# Side-chain replacements in a minibinder against a DUF5615 family PIN-like protein

The target was a DUF5615 family PIN-like protein from Cyanophyceae.

Target sequence: MKLLFDENLSPKLPNRLNDLFPNSLHVRDVGMKATIDPVVWDYAKDNDLMIVSKDADMHDLSLVFGNPPKVIWIRLGNCSTSQVENLLRRSFDAIQFFMRMRIYRCLLCHNALTALDIFSRDR

Starting binder sequence: QFIFYDDGETITISTADNAIAFMKKLIKELPNPSKEMLALVDKVEKEKDNLSEEELMDIFHKFLGAYVKNADAEEAAQ

The predicted pose of the binder on its target:
Amino acid sequence: MKLLFDENLSPKLPNRLNDLFPNSLHVRDVGMKATIDPVVWDYAKDNDLMIVSKDADMHDLSLVFGNPPKVIWIRLGNCSTSQVENLLRRSFDAIQFFMRMRIYRCLLCHNALTALDIFSRDR
Amino acid sequence: QFIFYDDGETITISTADNAIAFMKKLIKELPNPSKEMLALVDKVEKEKDNLSEEELMDIFHKFLGAYVKNADAEEAAQ
Repeated sequence: MKLLFDENLSPKLPNRLNDLFPNSLHVRDVGMKATIDPVVWDYAKDNDLMIVSKDADMHDLSLVFGNPPKVIWIRLGNCSTSQVENLLRRSFDAIQFFMRMRIYRCLLCHNALTALDIFSRDR
Repeated sequence: QFIFYDDGETITISTADNAIAFMKKLIKELPNPSKEMLALVDKVEKEKDNLSEEELMDIFHKFLGAYVKNADAEEAAQ
């Protein structure tokens, strides 16, 4: 499972999560600092990356374009890099399930709770 | 609280009843559900009035992990 961390998350996260999410990237790692969301979206699609984002913009794109790519939406508000790392580690089994299920487009992560969203586009 | 959303339907796992219903739906779709998956559903059913929200989500995450293992094992056997 490979993640693409959006600009609003720490560029340290790929290395800190290398044990569970090897070969993950931050948008800075691929020259996409301050890049518009549709370009980031298409890069993740073409490279089999799941997008991890703190804001609604990528969730809104998933509504319009569907998956791939899948989106992990982190709704922790003002949070540390360690809090994001710990949330993703705790959610590893849910993320594995989410990735495997073709019908799910967006996983919203908030603390200790998990919810699954079923999004159908032309099915 | 995790919220999965779609245009017509959102699955939210926030109560024992929601979790049990979703877990049973997934088990019903499997030809050979593992003993681990069945034990986790049984645990939630028996303890639902005494589980904290955090305990429920830990069991639910274990169930999802067991589901992935079950699906991988079935693919390897095909």

All structures and changes in binding described here were predicted by computation, and none was observed in an experiment.

## Glutamate in place of Tyr67

Tyr67, in the binder's third helix, rested against the target's Phe97 and Met101. With glutamate there, the predicted interaction was strongly disfavoured, and the starting design remained the running best. The variant could not be placed reliably on the target. A charged carboxylate was probably a poor substitute for an aromatic ring beside two hydrophobic side chains.

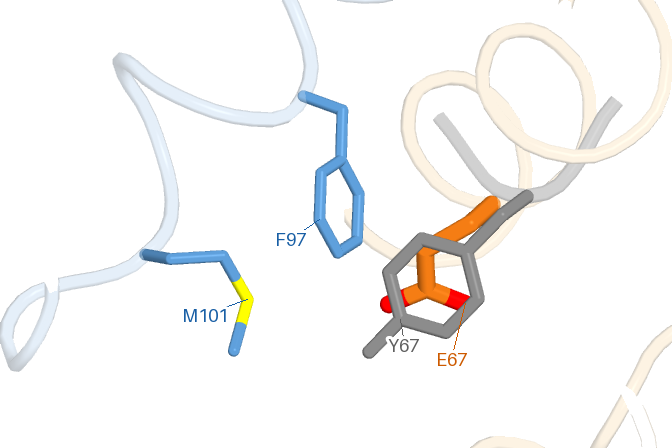
Glutamate in place of binder Tyr67, near target Phe97 and Met101, with the old side chain gray, the new one orange and target residues blue. Throughout, dashed lines are the polar contacts of just the one model drawn; the text follows the consensus of the predictions, so the two can differ.

## Glutamate in place of Asp7 and asparagine in place of His61

The binder's Asp7, in a loop, grazed target Ile118, while its His61, in the third helix, hydrogen-bonded to the backbone of target Arg90. With both replacements made, the binder was predicted to bind more tightly, and this variant became the running best.

Asn61 hydrogen-bonded to the backbone of target Arg90 and Ala94 and lay against Ser91, whereas Glu7 only brushed target Arg105. The binder also shifted: its Phe4 and Asp6 gained contacts with target Phe97 and Tyr104, respectively, while its Phe2 and Ile11 left target Leu113 and Ile118. The compact amide may have suited this new seating, but the comparison could not separate the two replacements.

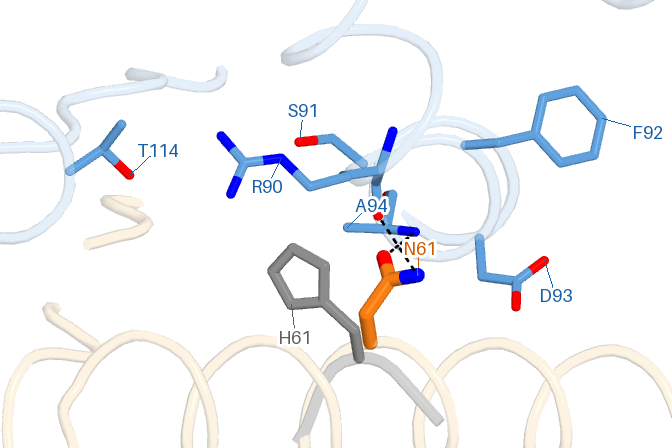
Asparagine in place of binder His61, with target Arg90, Ser91 and Ala94 among the residues drawn.

## Tyrosine in place of Phe2

Phe2, in the binder's first strand, now sat against target Ser91, Ala94, Leu107 and Cys109. The modelled complex with the tyrosine variant was tighter than the running best, and the replacement was kept. Tyr2 preserved that packing and added a hydrogen bond to target Ser91. The site apparently suited a ring with a polar tip, able to serve both its nonpolar walls and its serine.

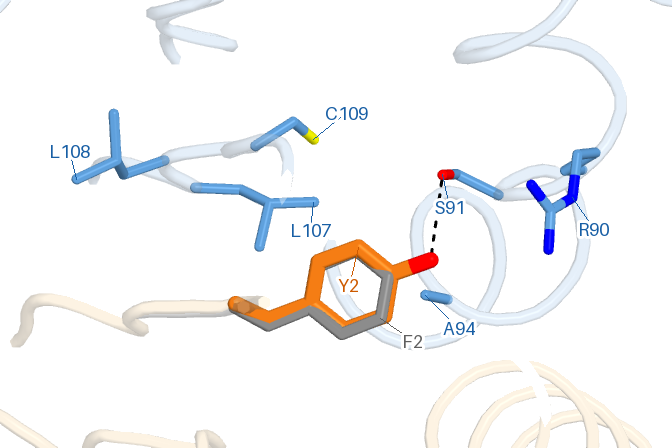
Tyrosine in place of binder Phe2, among target Ser91, Ala94, Leu107 and Cys109.

## Valine in place of Ile11

Ile11, in the binder's second strand, leaned on target Tyr104. Valine left the binder about equally potent in predicted binding and was not carried forward. The shorter side chain scarcely reached that tyrosine, and binder Glu54 lost its packing against target Arg90. Neither contact seemed decisive.

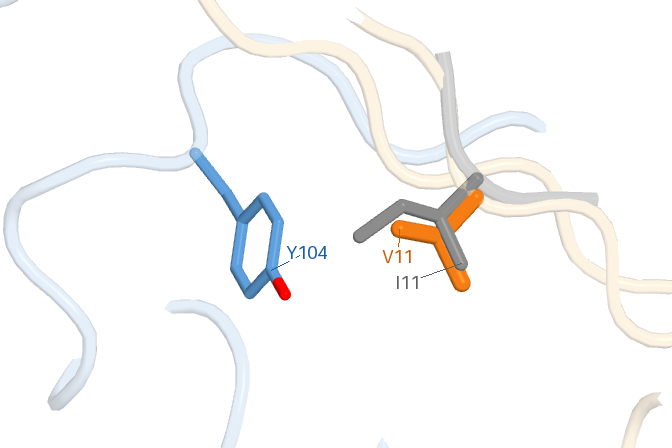
Valine in place of binder Ile11, with target Tyr104.

## Glycine in place of Asp6

Asp6, in the binder's first strand, packed against target Ile103 and Tyr104. The computed interaction was favoured in the glycine variant, which became the running best.

Gly6 made only glancing contact with target Ile103, Tyr104 and Arg105, and binder Phe22 lost its contact with Tyr104. However, the neighbouring binder residue, Glu7, gained a main-chain hydrogen bond with target Ile103. Removing the side chain may have provided the room or flexibility for the two backbones to meet.

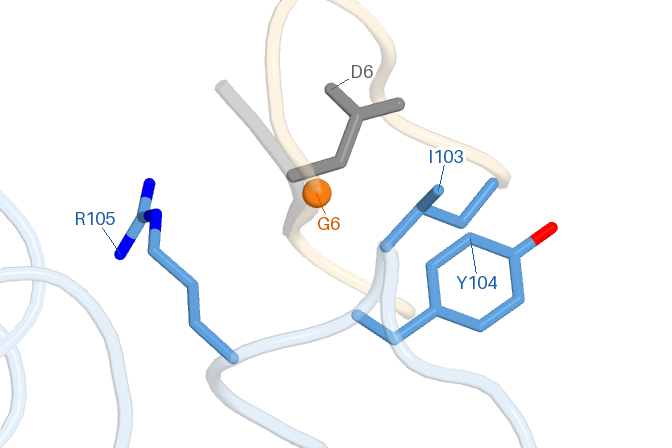
Glycine in place of binder Asp6, beside target Ile103, Tyr104 and Arg105.

## Glutamine in place of Asn61

The binder's Asn61 touched target Ser91 and hydrogen-bonded to the backbone of Arg90 and Ala94. Once glutamine was introduced, the binder was expected to bind more loosely, so asparagine stayed.

Gln61 kept both hydrogen bonds and added packing against target Ala94. Binder Phe22 regained target Tyr104, while binder Glu54 lost its packing against target Arg90. These contacts offered no clear explanation, although a longer, more flexible side chain may have paid more to hold the same bonds.

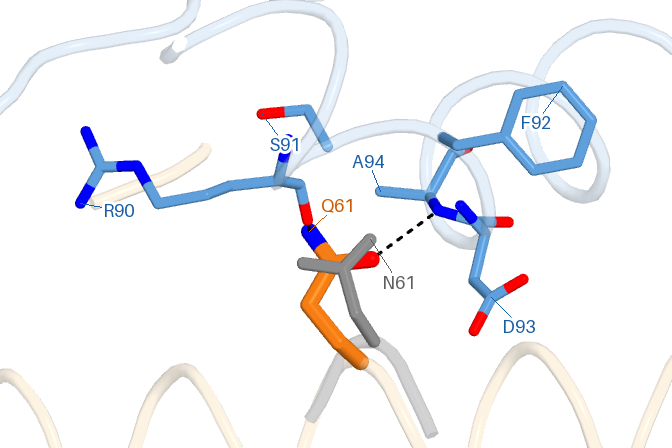
Glutamine in place of binder Asn61, beside target Arg90, Ser91 and Ala94.

## Glutamine in place of Phe4

Phe4, in the binder's first strand, nestled among target Phe97, Phe98, Tyr104 and Leu107. The complex with the glutamine variant was predicted to be far weaker than the running best, and the replacement was dropped.

The binder moved, leaving Gln4 in faint contact with target Asp122. Binder Gln1 lost its main-chain hydrogen bond with target His110, and binder Tyr2 lost its hold on target Ser91. The phenyl ring had probably anchored the whole strand in a hydrophobic cluster that a polar amide could not satisfy.

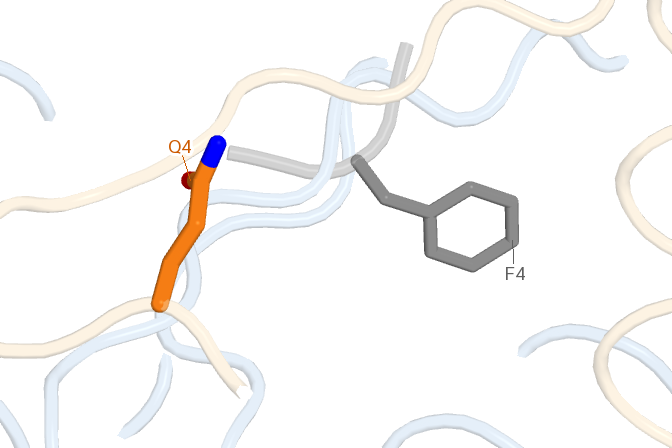
Glutamine in place of binder Phe4, with the old binder laid onto the new pose and no target residue near enough to be drawn.

## Aspartate in place of Glu7

The binder's Glu7 shared a main-chain hydrogen bond with target Ile103. Restoring aspartate rendered the binder neither appreciably more nor less potent in modelled binding, and glutamate was retained. Asp7 made the same bond, which did not involve the side chain. This suggested that Asn61 had supplied most of the earlier joint gain, although the binder had changed since then.

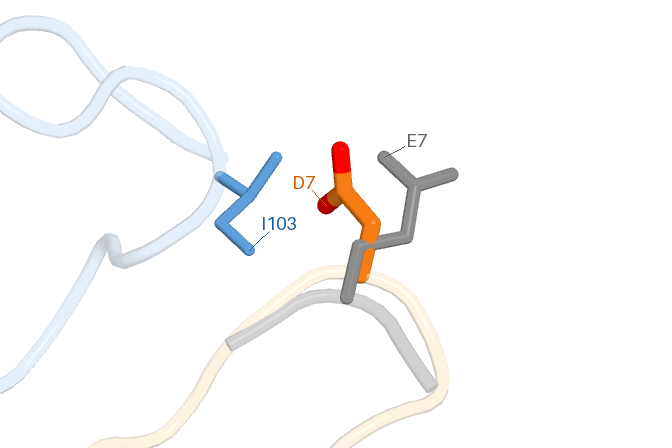
Aspartate in place of binder Glu7, beside target Ile103.

## Proline in place of Gln1

Gln1, at the start of the binder's first strand, packed against target His110 and shared a main-chain hydrogen bond with it. In the proline variant the predicted interaction was favoured, and this became the running best. Pro1 made the same contacts, so they did not account for the gain. Its rigid ring may have steadied the end of the strand against the histidine.

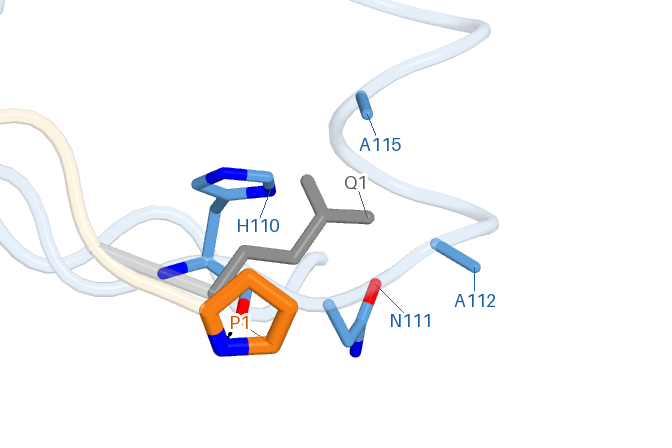
Proline in place of binder Gln1, with target His110, Asn111, Ala112 and Ala115.

## Leucine in place of Tyr2

The binder's Tyr2 hydrogen-bonded to target Ser91 and packed against it, Ala94, Leu107 and Cys109. With leucine installed, the binder was computed to bind more loosely, and tyrosine stayed. Leu2 held on to target Leu107 and Cys109 but reached neither Ser91 nor Ala94. Hydrophobicity alone seemed insufficient where a longer side chain could bridge the target's strand and helix.

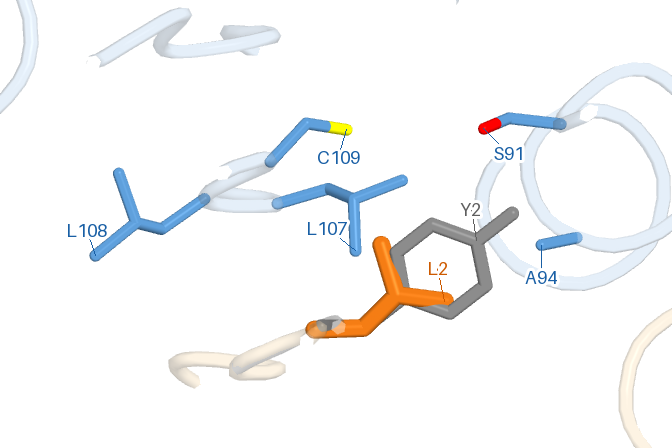
Leucine in place of binder Tyr2, with target Ser91, Ala94, Leu107 and Cys109.

## Tyrosine in place of Leu64

Leu64, in the binder's third helix, lay against target Ala94 and Phe97. The predicted complex with the tyrosine variant was much weaker than the running best, which stood. Tyr64 touched the same two residues, so no lost contact explained the drop. The larger ring and its hydroxyl may have fitted poorly between the two helices.

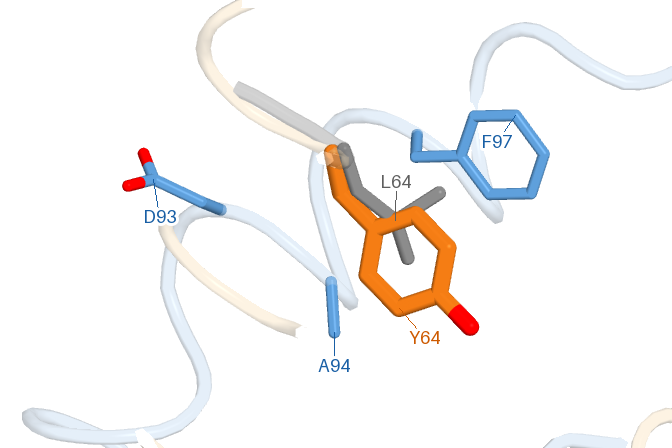
Tyrosine in place of binder Leu64, near target Asp93, Ala94 and Phe97.

## Tryptophan in place of Tyr5

Tyr5, in the binder's first strand, packed against target His59, Cys106 and Leu108, and its main chain hydrogen-bonded to those of Arg105 and Cys106. Tryptophan made the binder less potent in predicted binding and was set aside. Trp5 kept all these contacts and also reached target Trp73. The added contact therefore brought no net benefit, perhaps because the bulkier indole sat less comfortably than tyrosine.

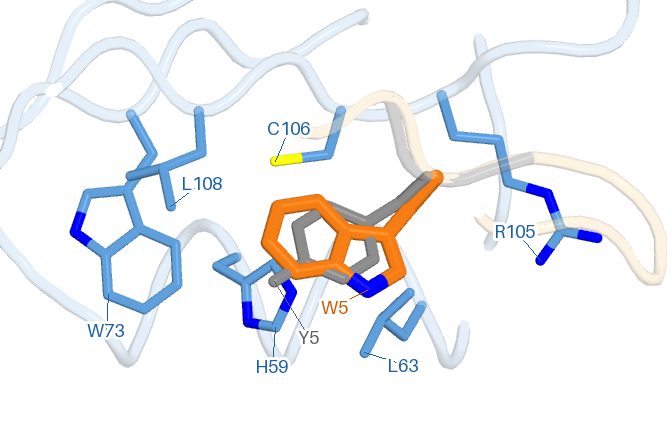
Tryptophan in place of binder Tyr5, with target His59, Trp73, Cys106 and Leu108.

## Phenylalanine in place of Tyr2 and glutamine in place of Asn61

The binder's Tyr2 hydrogen-bonded to target Ser91, while its Asn61 touched that serine and bonded to the backbone of target Ala94. The modelled interaction was strongly disfavoured in the double variant, and neither replacement was kept.

Phe2 preserved the ring's packing but lost the hydrogen bond. Gln61 bonded to the backbone of target Arg90 and Ala94 and packed against Ser91 and Ala94. Each residue had already fared worse than its counterpart in a single comparison, so both probably contributed.

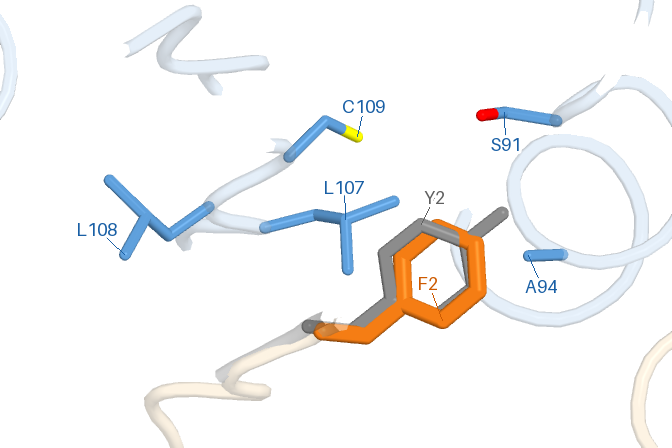
Phenylalanine in place of binder Tyr2, among target Ser91, Ala94, Leu107 and Cys109.

## Arginine in place of Tyr5

The ring of binder Tyr5 lay against target His59, Cys106 and Leu108. Once arginine took its place, the binder was predicted to bind more loosely, and the running best was unchanged.

Arg5 kept the main-chain pairing and hydrogen-bonded to target His59, but no longer packed against Cys106. Binder Ile3 and Glu7 gained packing against target His110 and Ile103, respectively, while binder Glu9 lost a hydrogen bond to target Tyr104. Together with the tryptophan result, this suggested that the site preferred a medium-sized ring to either more bulk or a flexible, charged chain.

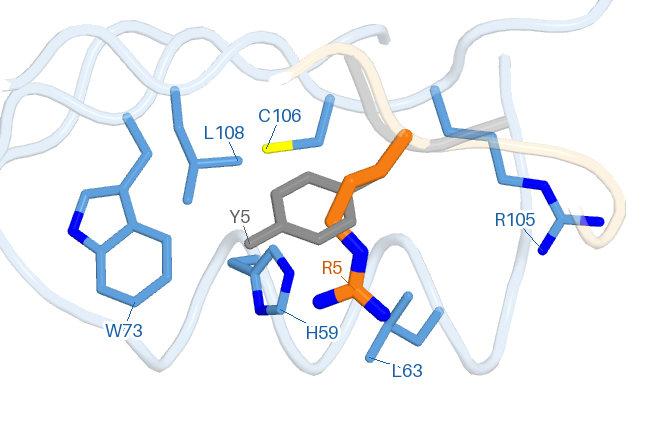
Arginine in place of binder Tyr5, with target His59, Cys106 and Leu108.

## Histidine in place of Pro1 and isoleucine in place of Gly6

The binder's Pro1 packed against target His110 and shared a main-chain hydrogen bond with it, while its Gly6 skimmed target Ile103, Tyr104 and Arg105. The computed complex with this variant was far weaker than the running best, and both replacements were discarded.

His1 kept proline's contacts. Ile6 packed against target Ile103 and Tyr104, but binder Glu9 and Ile11 both lost contact with that tyrosine. Crowding at position 6 would be consistent with glycine's advantage over aspartate, although the loss of proline may also have mattered.

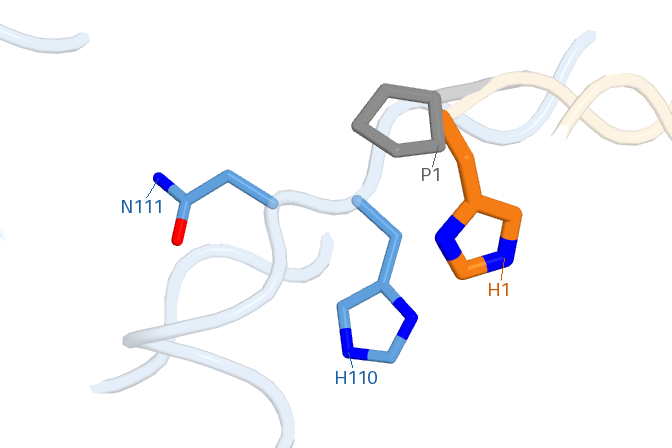
Histidine in place of binder Pro1, beside target His110 and Asn111.

## Tryptophan in place of Leu64 and tyrosine in place of Glu75

In the binder's third helix, Leu64 touched target Ala94 and Phe97, and Glu75 formed a salt bridge with target Arg100. Together the replacements rendered the binder far less potent in predicted binding, and neither was carried forward.

No dependable arrangement of the complex emerged. Tryptophan may have been too large at position 64, as tyrosine seemed to be, and Tyr75 lacked the charge for a salt bridge. Their separate effects could not be resolved.

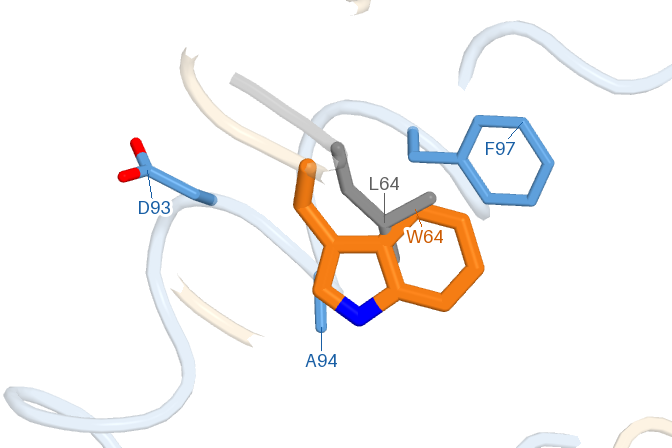
Tryptophan in place of binder Leu64, near target Asp93, Ala94 and Phe97.

## Tyrosine in place of Phe22

Phe22, in the binder's first helix, touched target Phe97 and Tyr104. The predicted interaction was essentially unaffected in the tyrosine variant, so phenylalanine remained. Tyr22 still lay against target Phe97 and exchanged its packing against Tyr104 for a hydrogen bond. The two ways of engaging that residue appeared to be of similar value.

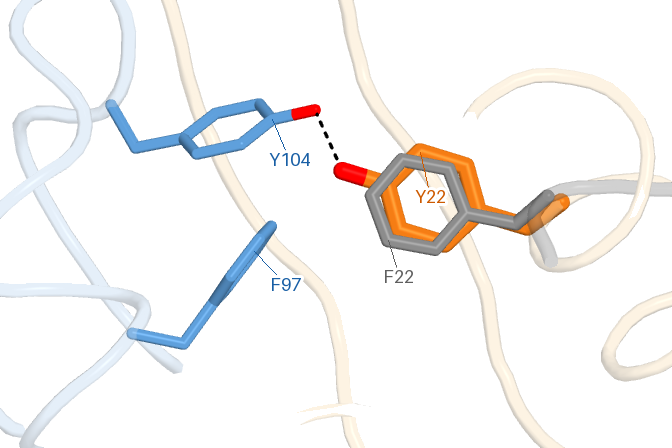
Tyrosine in place of binder Phe22, with target Phe97 and Tyr104.

## Lysine in place of Pro1

The binder's Pro1 met target His110 through both packing and a main-chain hydrogen bond. With lysine there, the binder was expected to bind more loosely, and proline stayed. Lys1 kept the bond but lost the packing. Since glutamine had made both contacts and still trailed proline, the ring's rigidity probably counted as well.

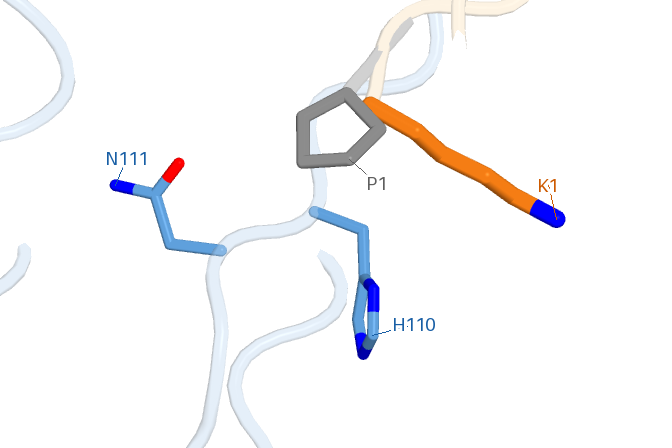
Lysine in place of binder Pro1, beside target His110 and Asn111.

## The final design

The best design overall carried proline in place of Gln1, tyrosine in place of Phe2, glycine in place of Asp6, glutamate in place of Asp7 and asparagine in place of His61. It was predicted to bind far better than the starting design, with a confidently modelled interface.

Final binder sequence: PYIFYGEGETITISTADNAIAFMKKLIKELPNPSKEMLALVDKVEKEKDNLSEEELMDIFNKFLGAYVKNADAEEAAQ

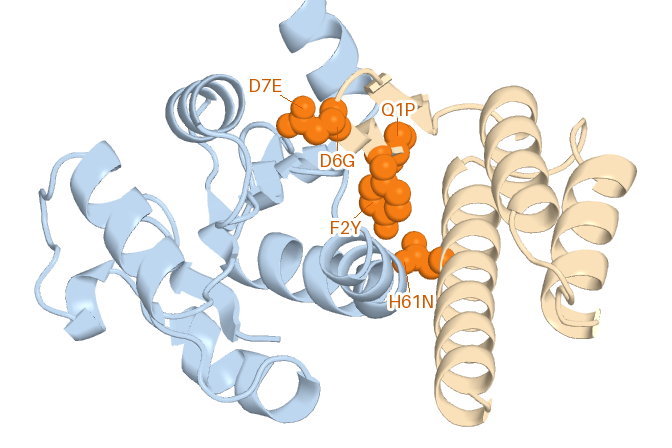
The whole final complex, with the target pale blue, the binder pale orange and the side chains that differ from the start as orange spheres.

## What the target wanted from a binder

The predictions favoured a binder strand paired through its main chain with the target between Ile103 and His110. Along it, they favoured proline at position 1 against target His110, tyrosine at 2 to reach Ser91, phenylalanine at 4 in the hydrophobic cluster around Phe97, and tyrosine at 5 against His59, Cys106 and Leu108. Glycine at 6 appeared to let the backbones approach.

On the binder's third helix, they favoured a short amide at 61 facing the target's backbone, leucine at 64 against target Ala94 and Phe97, and tyrosine at 67 over Phe97. Binder Glu54 and Asp58 formed salt bridges with target Arg90, as did Asp72 and Glu75 with target Arg100, though none was tested alone. Binder positions 7, 11 and 22 tolerated the conservative replacements tried.

The changes to avoid, by these predictions, were polar or charged substitutes for the binder's rings at 4, 5 and 67, extra bulk at 5, 61, 64 and probably 6, loss of the hydroxyl at 2, and a flexible side chain at 1. An added contact or hydrogen bond did not by itself ensure tighter predicted binding.